# Minibinder mutations against the pyrimidine 5'-nucleotidase YjjG

Target, YjjG from Anaerostipes: MAILFDVDDTLYDVSIPFCSACDKVFKEKYSIPSIDLFLAGRIHDIPVVDRIRKAFSKFGIQITESEVMEFHEVYRGEQTKITLTEGMKNVLEFCRQEGIFTGIITNGFSRAQWNKVKSLHLEEWIPRSHIIVSGDEGVRKPDPGIFKLAEQRFGLDMKDTWFIGDTYATDICGAIAAGWKSIWLNRRQDILPDGKTSPDYTVSDEEGLLNILLSK

Starting binder: MQAFIASLLAFAAMQAERGGKDPTPEQQRIARRLKRQFKREMEKLQREKERTLRRLRREGGGDPAAIAAAKEAFRKQFSEAITIFYNVVP

A model of the two together, with the target as the first chain:
């Protein structure tokens, strides 16, 4: 049994650094709660710079390029402070104690994603050699090629390999296309699009995830 | 701007070759140069945007569709540069 994870919004809560940056940059200028900005801008597969613009646009506000640059600079600083969720720390500790193979497949630029690995102290549970960053490999989720790369590199049996991620369009689609098993950590209550293949499991939180792993 | 984006992506490729290792002294020097260049490129792009919008407002009575198209084109250029810079340069 092997389990591979996404990083962003799977191992840590992406709203925390986002909302902290919003509070620091916008709170005194605008009366919009930072969580409302996060939710309004939560659009998959677009850059954070476009998410913050779209969030403000939904409230009838056009922020300046100076404000966007200030937000991004502060946001980058807040990302150095990310921590594993307590639930995910428990999941990773369970996997370590049971001797379950664990790894990572994460989309992003090399430096950005390796900085997150460092900030989360992931190497305490998941060796660096088990971590695949799309920016290092030149291929990204949902392309099954990055899953097959992991399969070959680690000698995985696809019939007993699980991918756990929060994003259906990349994580779950990619895992299904590669013939892997999948658990959708759907903590944000995203809707499965009509006609799309269901993951093997859908859970709303890490407790549900741990219960599945315990029931093996 | 295109030349600057190419420089950022070349730097990203250098980082990818190291696979998460700490930056070399040369990479640190390049990062400092790219930081200065980013500031200059953003200032130039802002001035270009202001000149373009001023021209369009003066010409043809300020056609709203032309102004909107120019704003969107500049927004895309800013978005691309900001995204790559902040994900690549420490």
């Amino acid at each position: 049994m092997a389990i591979l994870f996404d990083v962003d919004d799977t191992l840590y809560d992406v709203s925390i650094p986002f909302c902290s940056a919003c509070d620091k940059v916008f709170k005194e200028k605008y009366s919009i709660p930072s969580i409302d900005l996060f939710l309004a801008g939560r659009i998959h597969d677009i850059p954070v710079v476009d998410r913050i613009r779209k969030a403000f646009s939904k409230f009838g506000i056009q922020i300046t390029e100076s404000e966007v640059m200030e937000f991004h600079e502060v946001y980058r600083g807040e990302q150095t402070k990310i921590t594993l969720t307590e639930g995910m720390k428990n999941v990773l500790e369970f996997c370590r104690q049971e001797g379950i193979f664990t790894g990572i497949i994460t989309n992003g630029f090399s430096r950005a994603q390796w900085n997150k690995v460092k900030s989360l102290h992931l190497e305490e549970w998941i060796p660096r050699s088990h971590i695949i960053v799309s920016g290092d490999e030149g291929v990204r989720k949902p392309d099954p090629g990055i899953f097959k790369l992991a399969e070959q590199r680690f000698g995985l049996d696809m019939k007993d390999t699980w991918f756990i991620g929060d994003t259906y369009a990349t994580d779950i689609c990619g895992a299904i296309a590669a013939g892997w098993k999948s658990i959708w950590l759907n903590r944000r209550q995203d809707i499965l699009p009509d006609g799309k293949t269901s993951p093997d499991y859908t859970v709303s939180d890490e407790e549900g995830l741990l219960n599945i792993l315990l029931s093996k | 701007m295109q030349a600057f984006i190419a420089s950022l992506l070349a730097f990203a490729a250098m980082q990818a070759e190291r696979g998460g290792k700490d930056p070399t002294p040369e990479q640190q020097r390049i990062a400092r140069r790219l930081k200065r260049q980013f500031k200059r490129e953003m200032e130039k792009l802002q001035r270009e945007k202001e000149r373009t919008l001023r021209r369009l407002r003066r010409e043809g009575g300020g056609d709203p569709a032309a102004i909107a198209a120019a704003k969107e084109a500049f927004r895309k250029q800013f978005s691309e540069a900001i995204t790559i810079f902040y994900n690549v340069v420490p």

All structures and binding effects described here were predicted by computation, and none is an experimental finding.

## Helix 2 and the flanking positions

Next to the starting sequence, the candidate with Met42 to Leu and Pro90 to Arg was predicted to bind far worse. Met42, in helix 2, had packed against target Met69, and the terminal Pro90 had grazed target Arg76. No reliable pose emerged. A branched leucine may have fitted poorly, or the arginine may have been repelled, but the effects could not be separated.

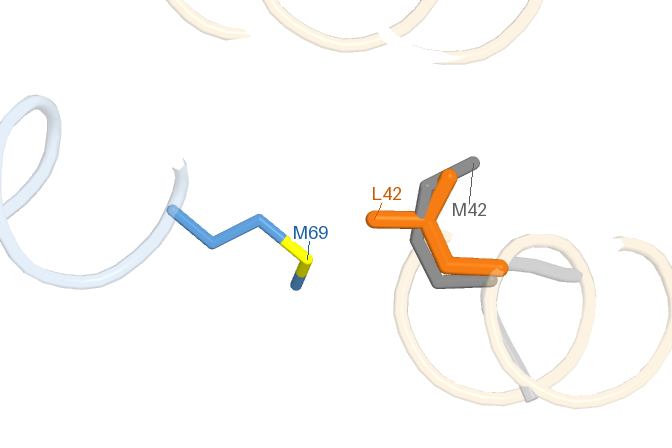
Met42 to Leu by target Met69, overlaid on the earlier pose, with the old side chain gray, the new one orange and target residues blue. Here and below, any dashes link polar atoms that lie close in one sampled model; the text counts only contacts that most of the models share.

Glu17 to Lys in helix 1 gave a binder likely on par with the parent sequence, which was retained. Neither residue touched the target consistently, which may explain why reversing the charge mattered so little.

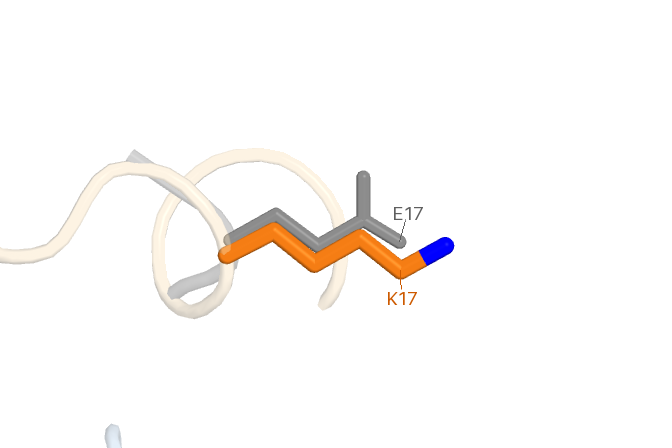
Glu17 to Lys, with no target residue near enough to draw.

Modelling Lys21 to Gln with Tyr86 to Lys suggested far poorer binding. Lys21, in a loop, had only brushed target Arg128, whereas Tyr86 in helix 3 had rested on target His72, Glu73 and Arg76. The candidate could not be docked with confidence. Replacing a broad ring with a positive charge beside Arg76 was the more plausible cause, though it was not tested alone.

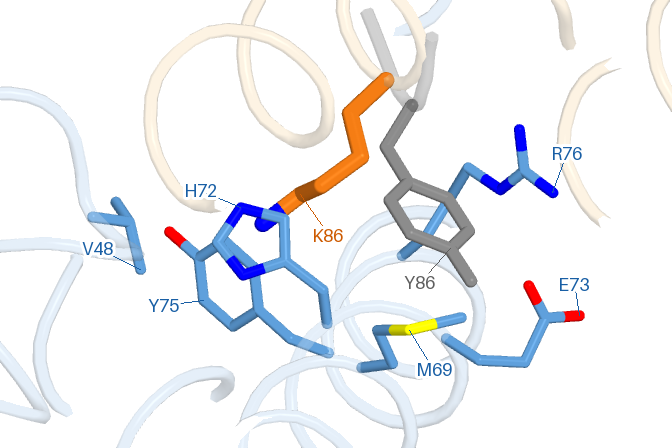
Tyr86 to Lys, overlaid on the earlier pose, near target His72, Glu73 and Arg76.

Predicted affinity after Gln15 to Tyr and Pro90 to Arg stood below that of the parent sequence. Gln15 in helix 1 had leaned on target Arg111. The binder adopted a different pose, in which neither new residue held a steady contact. Both candidates carrying Arg90 had fared poorly, but each had a second mutation.

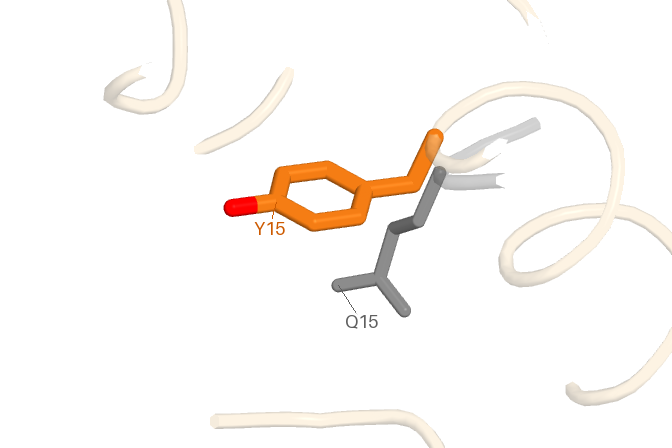
Gln15 to Tyr, with the old binder overlaid on the new pose and no target residue near enough to draw.

Compared with the parent sequence, the candidate with Gln28 to Leu and Phe38 to His, both in helix 2, was predicted to bind better, and it became the new parent. Position 28 stayed clear of the target. His38 lacked the steady packing of Phe38 on target Met69, and binder Ile82 lost its contact with target Val49. The contacts therefore did not explain the gain.

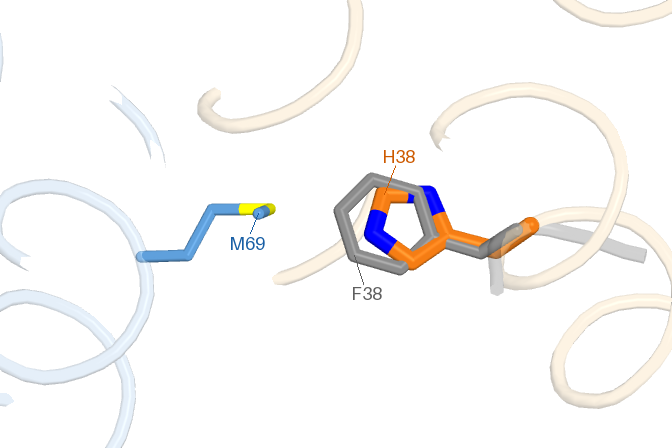
Phe38 to His beside target Met69.

## Helix 1 and its adjoining loop

Ala16 to Met with Val88 to Ile gave what was likely a far poorer binder. Ala16 in helix 1 had lightly touched target Ser110, Gly135 and Asp136, while Val88 in helix 3 had packed on target Phe109. No dependable pose was found. Both mutations added bulk, so crowding at either site was possible.

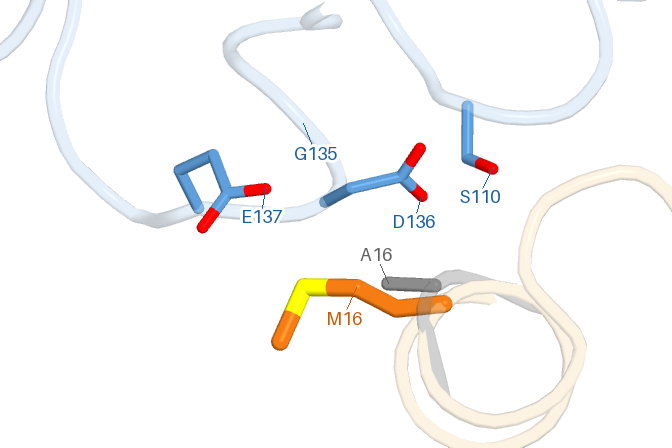
Ala16 to Met near target Ser110, Gly135, Asp136 and Glu137.

The calculation for Gly19 to Phe pointed to much weaker binding. This loop position kept its backbone hydrogen bond to target Arg128, and the new ring lay against target Asp136. A carboxylate is a poor partner for a hydrophobic ring, and the loop may also have needed the backbone freedom of glycine.

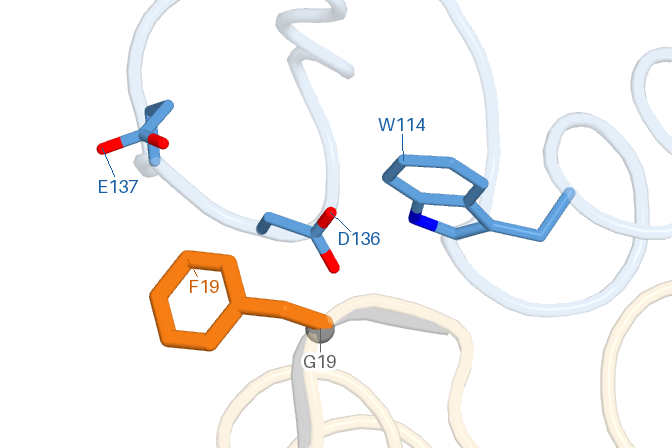
Gly19 to Phe near target Trp114, Asp136 and Glu137.

Expected affinity after Ala12 to Tyr and Thr83 to Leu fell far below that of the parent sequence. Ala12 in helix 1 had just reached target Phe109, and Thr83 in helix 3 had sat against target Pro47. The model could not place this candidate reliably, perhaps because one or both larger side chains lacked room.

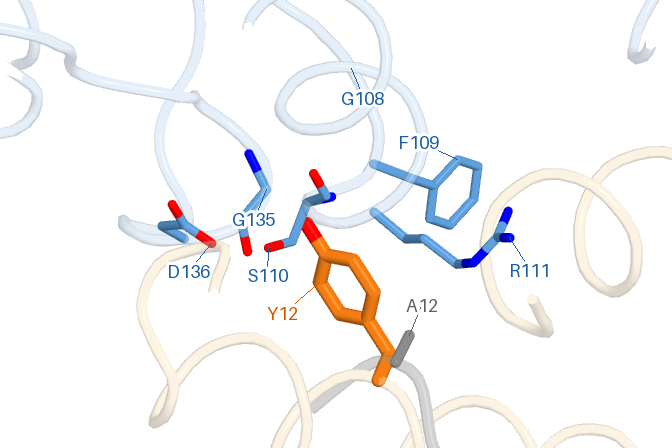
Ala12 to Tyr, overlaid on the earlier pose, near target Phe109, Ser110 and Arg111.

## Along helix 3

Next to the parent sequence, the Phe78 to Tyr candidate was predicted to bind far worse. Both rings packed on target Glu65, so the contacts offered no clear reason. The added hydroxyl may have been confined without a good hydrogen-bonding partner.

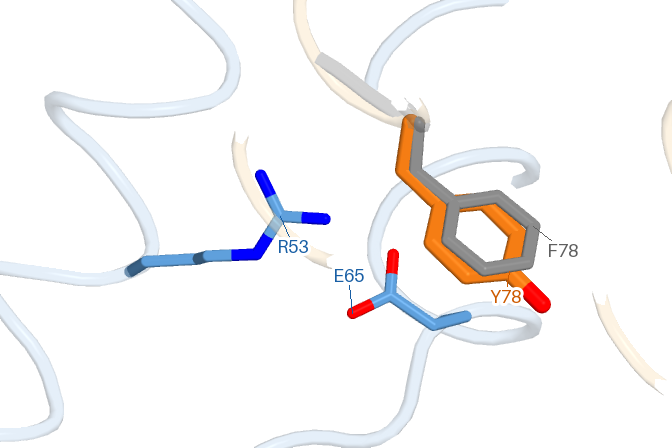
Phe78 to Tyr near target Arg53 and Glu65.

Ile84 to Leu likewise produced a binder expected to be much poorer. Leucine still lay on target Phe109, and binder Ile82 regained target Val49, but binder Tyr86 lost a backbone hydrogen bond to target Arg76. Moving the side-chain branch may have shifted the helix enough to break that bond.

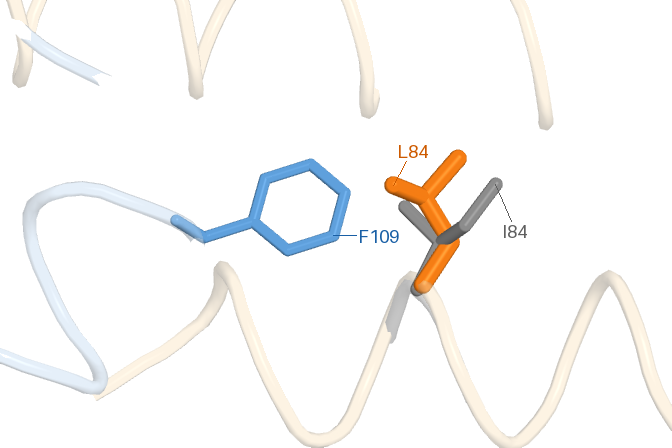
Ile84 to Leu against target Phe109.

Modelling Thr83 to Val suggested a large loss of binding. Valine, nearly the same shape, kept the packing on target Pro47, yet the backbone hydrogen bond from binder Val89 to target Arg76 disappeared. The threonine hydroxyl may have helped position the end of the helix.

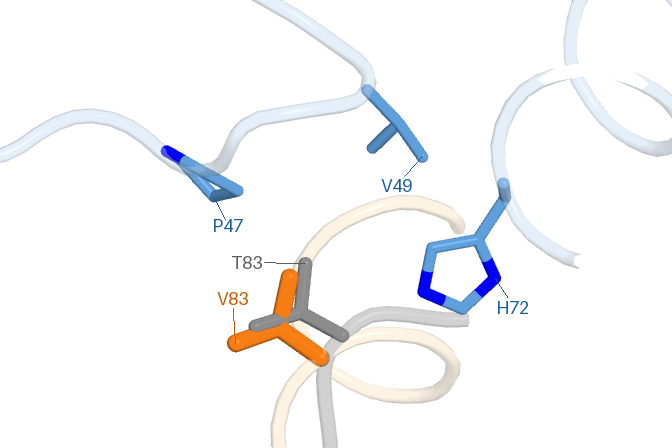
Thr83 to Val near target Pro47, Val49 and His72.

Computed affinity after Lys21 to Ile and Phe85 to Leu lay far below that of the parent sequence. The original residues had made only glancing contacts, with target Arg128 and Arg76 respectively, yet the candidate had no trustworthy pose. Such light contacts did not account for the loss, and Phe85 may have supported the binder's own fold.

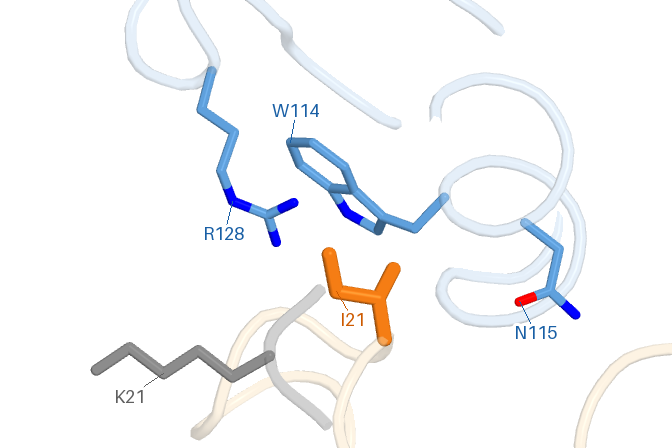
Lys21 to Ile, overlaid on the earlier pose, near target Trp114, Asn115 and Arg128.

Against the parent sequence, the candidate with Arg75 to Gln and Val89 to Leu was predicted to bind much less well. Gln75 still packed on target Arg53 and removed the clash of like charges there, but it gave up the salt bridge to target Asp50. Leu89, in the tail, kept the backbone bond to target Arg76. Elsewhere, target Arg111 exchanged binder Gln15 and Pro90 for Pro23, and binder Asn87 gained a backbone bond to target Ala112. The lost salt bridge was the likeliest cause, though it was not isolated.

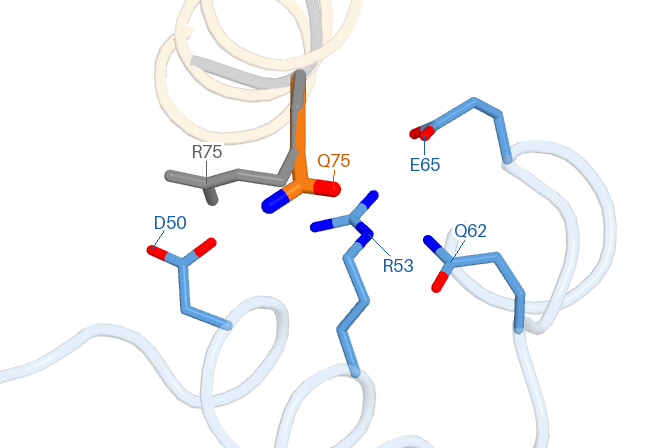
Arg75 to Gln near target Asp50, Arg53, Gln62 and Glu65.

## Helix 1 beside target Phe109 and Ser110

Leu9 to Gly yielded what was probably a far weaker binder. A marginal contact with target Phe109 vanished, while binder Pro23 came to rest on target Arg111. Glycine favors helices poorly and offers no side chain for packing, so the damage may have been mainly to the binder's structure.

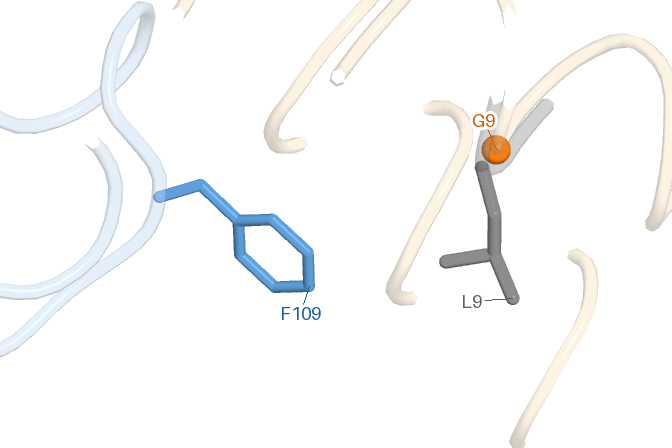
Leu9 to Gly beside target Phe109.

The calculation for Ala16 to Arg indicated far poorer binding. Alanine had fitted beside target Ser110, Gly135 and Asp136, whereas arginine left no credible pose despite the nearby negative charge. Together with the earlier methionine candidate, this suggested too little space for a long side chain.

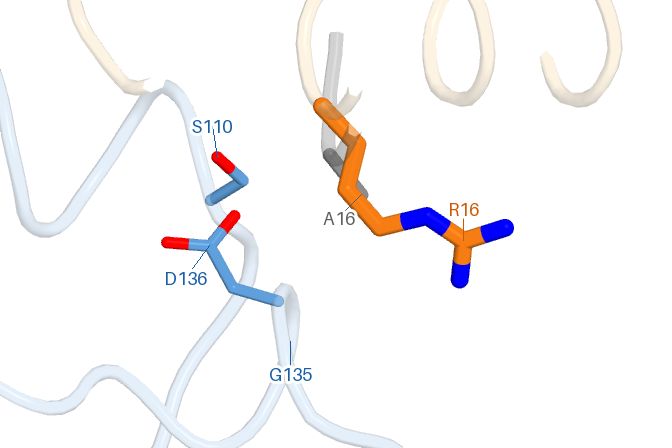
Ala16 to Arg near target Ser110, Gly135 and Asp136.

## The face around target Met69 and His72

Predicted affinity after Gln27 to Glu and Tyr86 to Phe stood above that of the parent sequence, and both mutations were carried forward. Position 27, in helix 2, made no lasting target contact. Phe86 preserved the packing on target His72, Glu73 and Arg76 and the backbone bond to Arg76. The hydroxyl thus appeared dispensable, but the unchanged contacts did not reveal which mutation helped.

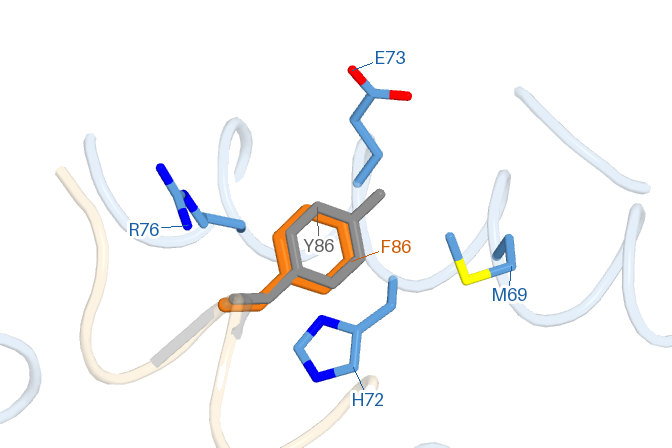
Tyr86 to Phe near target Met69, His72, Glu73 and Arg76.

Next to that new parent sequence, the His38 to Phe candidate was predicted to bind better, and it was kept. Histidine had only skimmed target Met69, while the restored phenylalanine packed against it, a pairing that suits methionine's nonpolar, sulfur-containing side chain. In hindsight, the earlier gain probably came from Leu28 rather than His38.

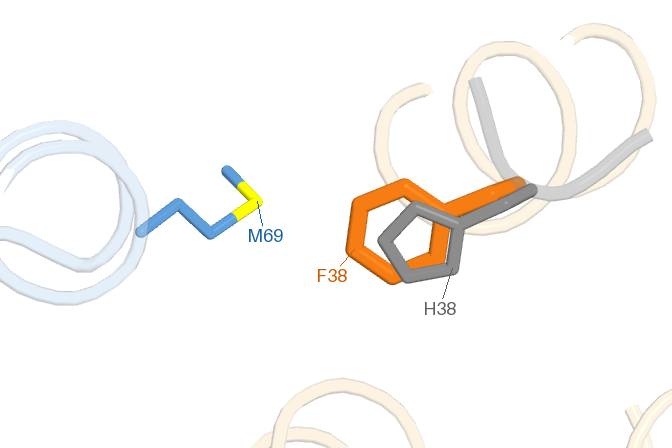
His38 to Phe against target Met69.

## What the predictions favored

The best design carried Gln27 to Glu, Gln28 to Leu and Tyr86 to Phe. It had a confidently modelled interface and was predicted to bind far better than the start.

Final binder: MQAFIASLLAFAAMQAERGGKDPTPEELRIARRLKRQFKREMEKLQREKERTLRRLRREGGGDPAAIAAAKEAFRKQFSEAITIFFNVVP

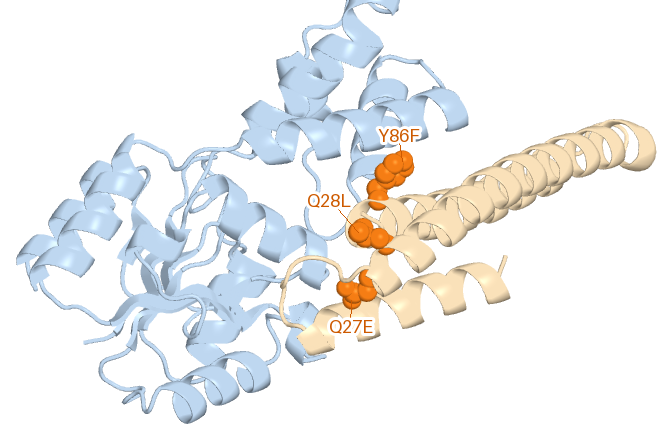
The final complex, with the target pale blue, the binder pale orange and side chains differing from the start as orange spheres.

The predictions favored a binder with nonpolar side chains around target Met69 (Phe38, Met42 and Ile82) and target Phe109 (Ile84 and Val88). They also favored phenylalanine at 78 against target Glu65 and an aromatic ring at 86 across target His72, Glu73 and Arg76. Binder Arg75 and Ser79 supplied polar anchors at target Asp50, and Gln15 and Pro90 rested on target Arg111. Backbone hydrogen bonds joined binder Gly19 and Gly20 to target Arg128, and binder Phe86 and Val89 to target Arg76.

The models disfavored bulk at binder positions 16 and 19 and glycine at 9. With less certainty, they disfavored positive charge at 86 or 90 and loss of the Arg75 salt bridge. Even conservative replacements of Phe78, Thr83 and Ile84 carried large predicted costs, so this target appeared to demand a precise fit along helix 3.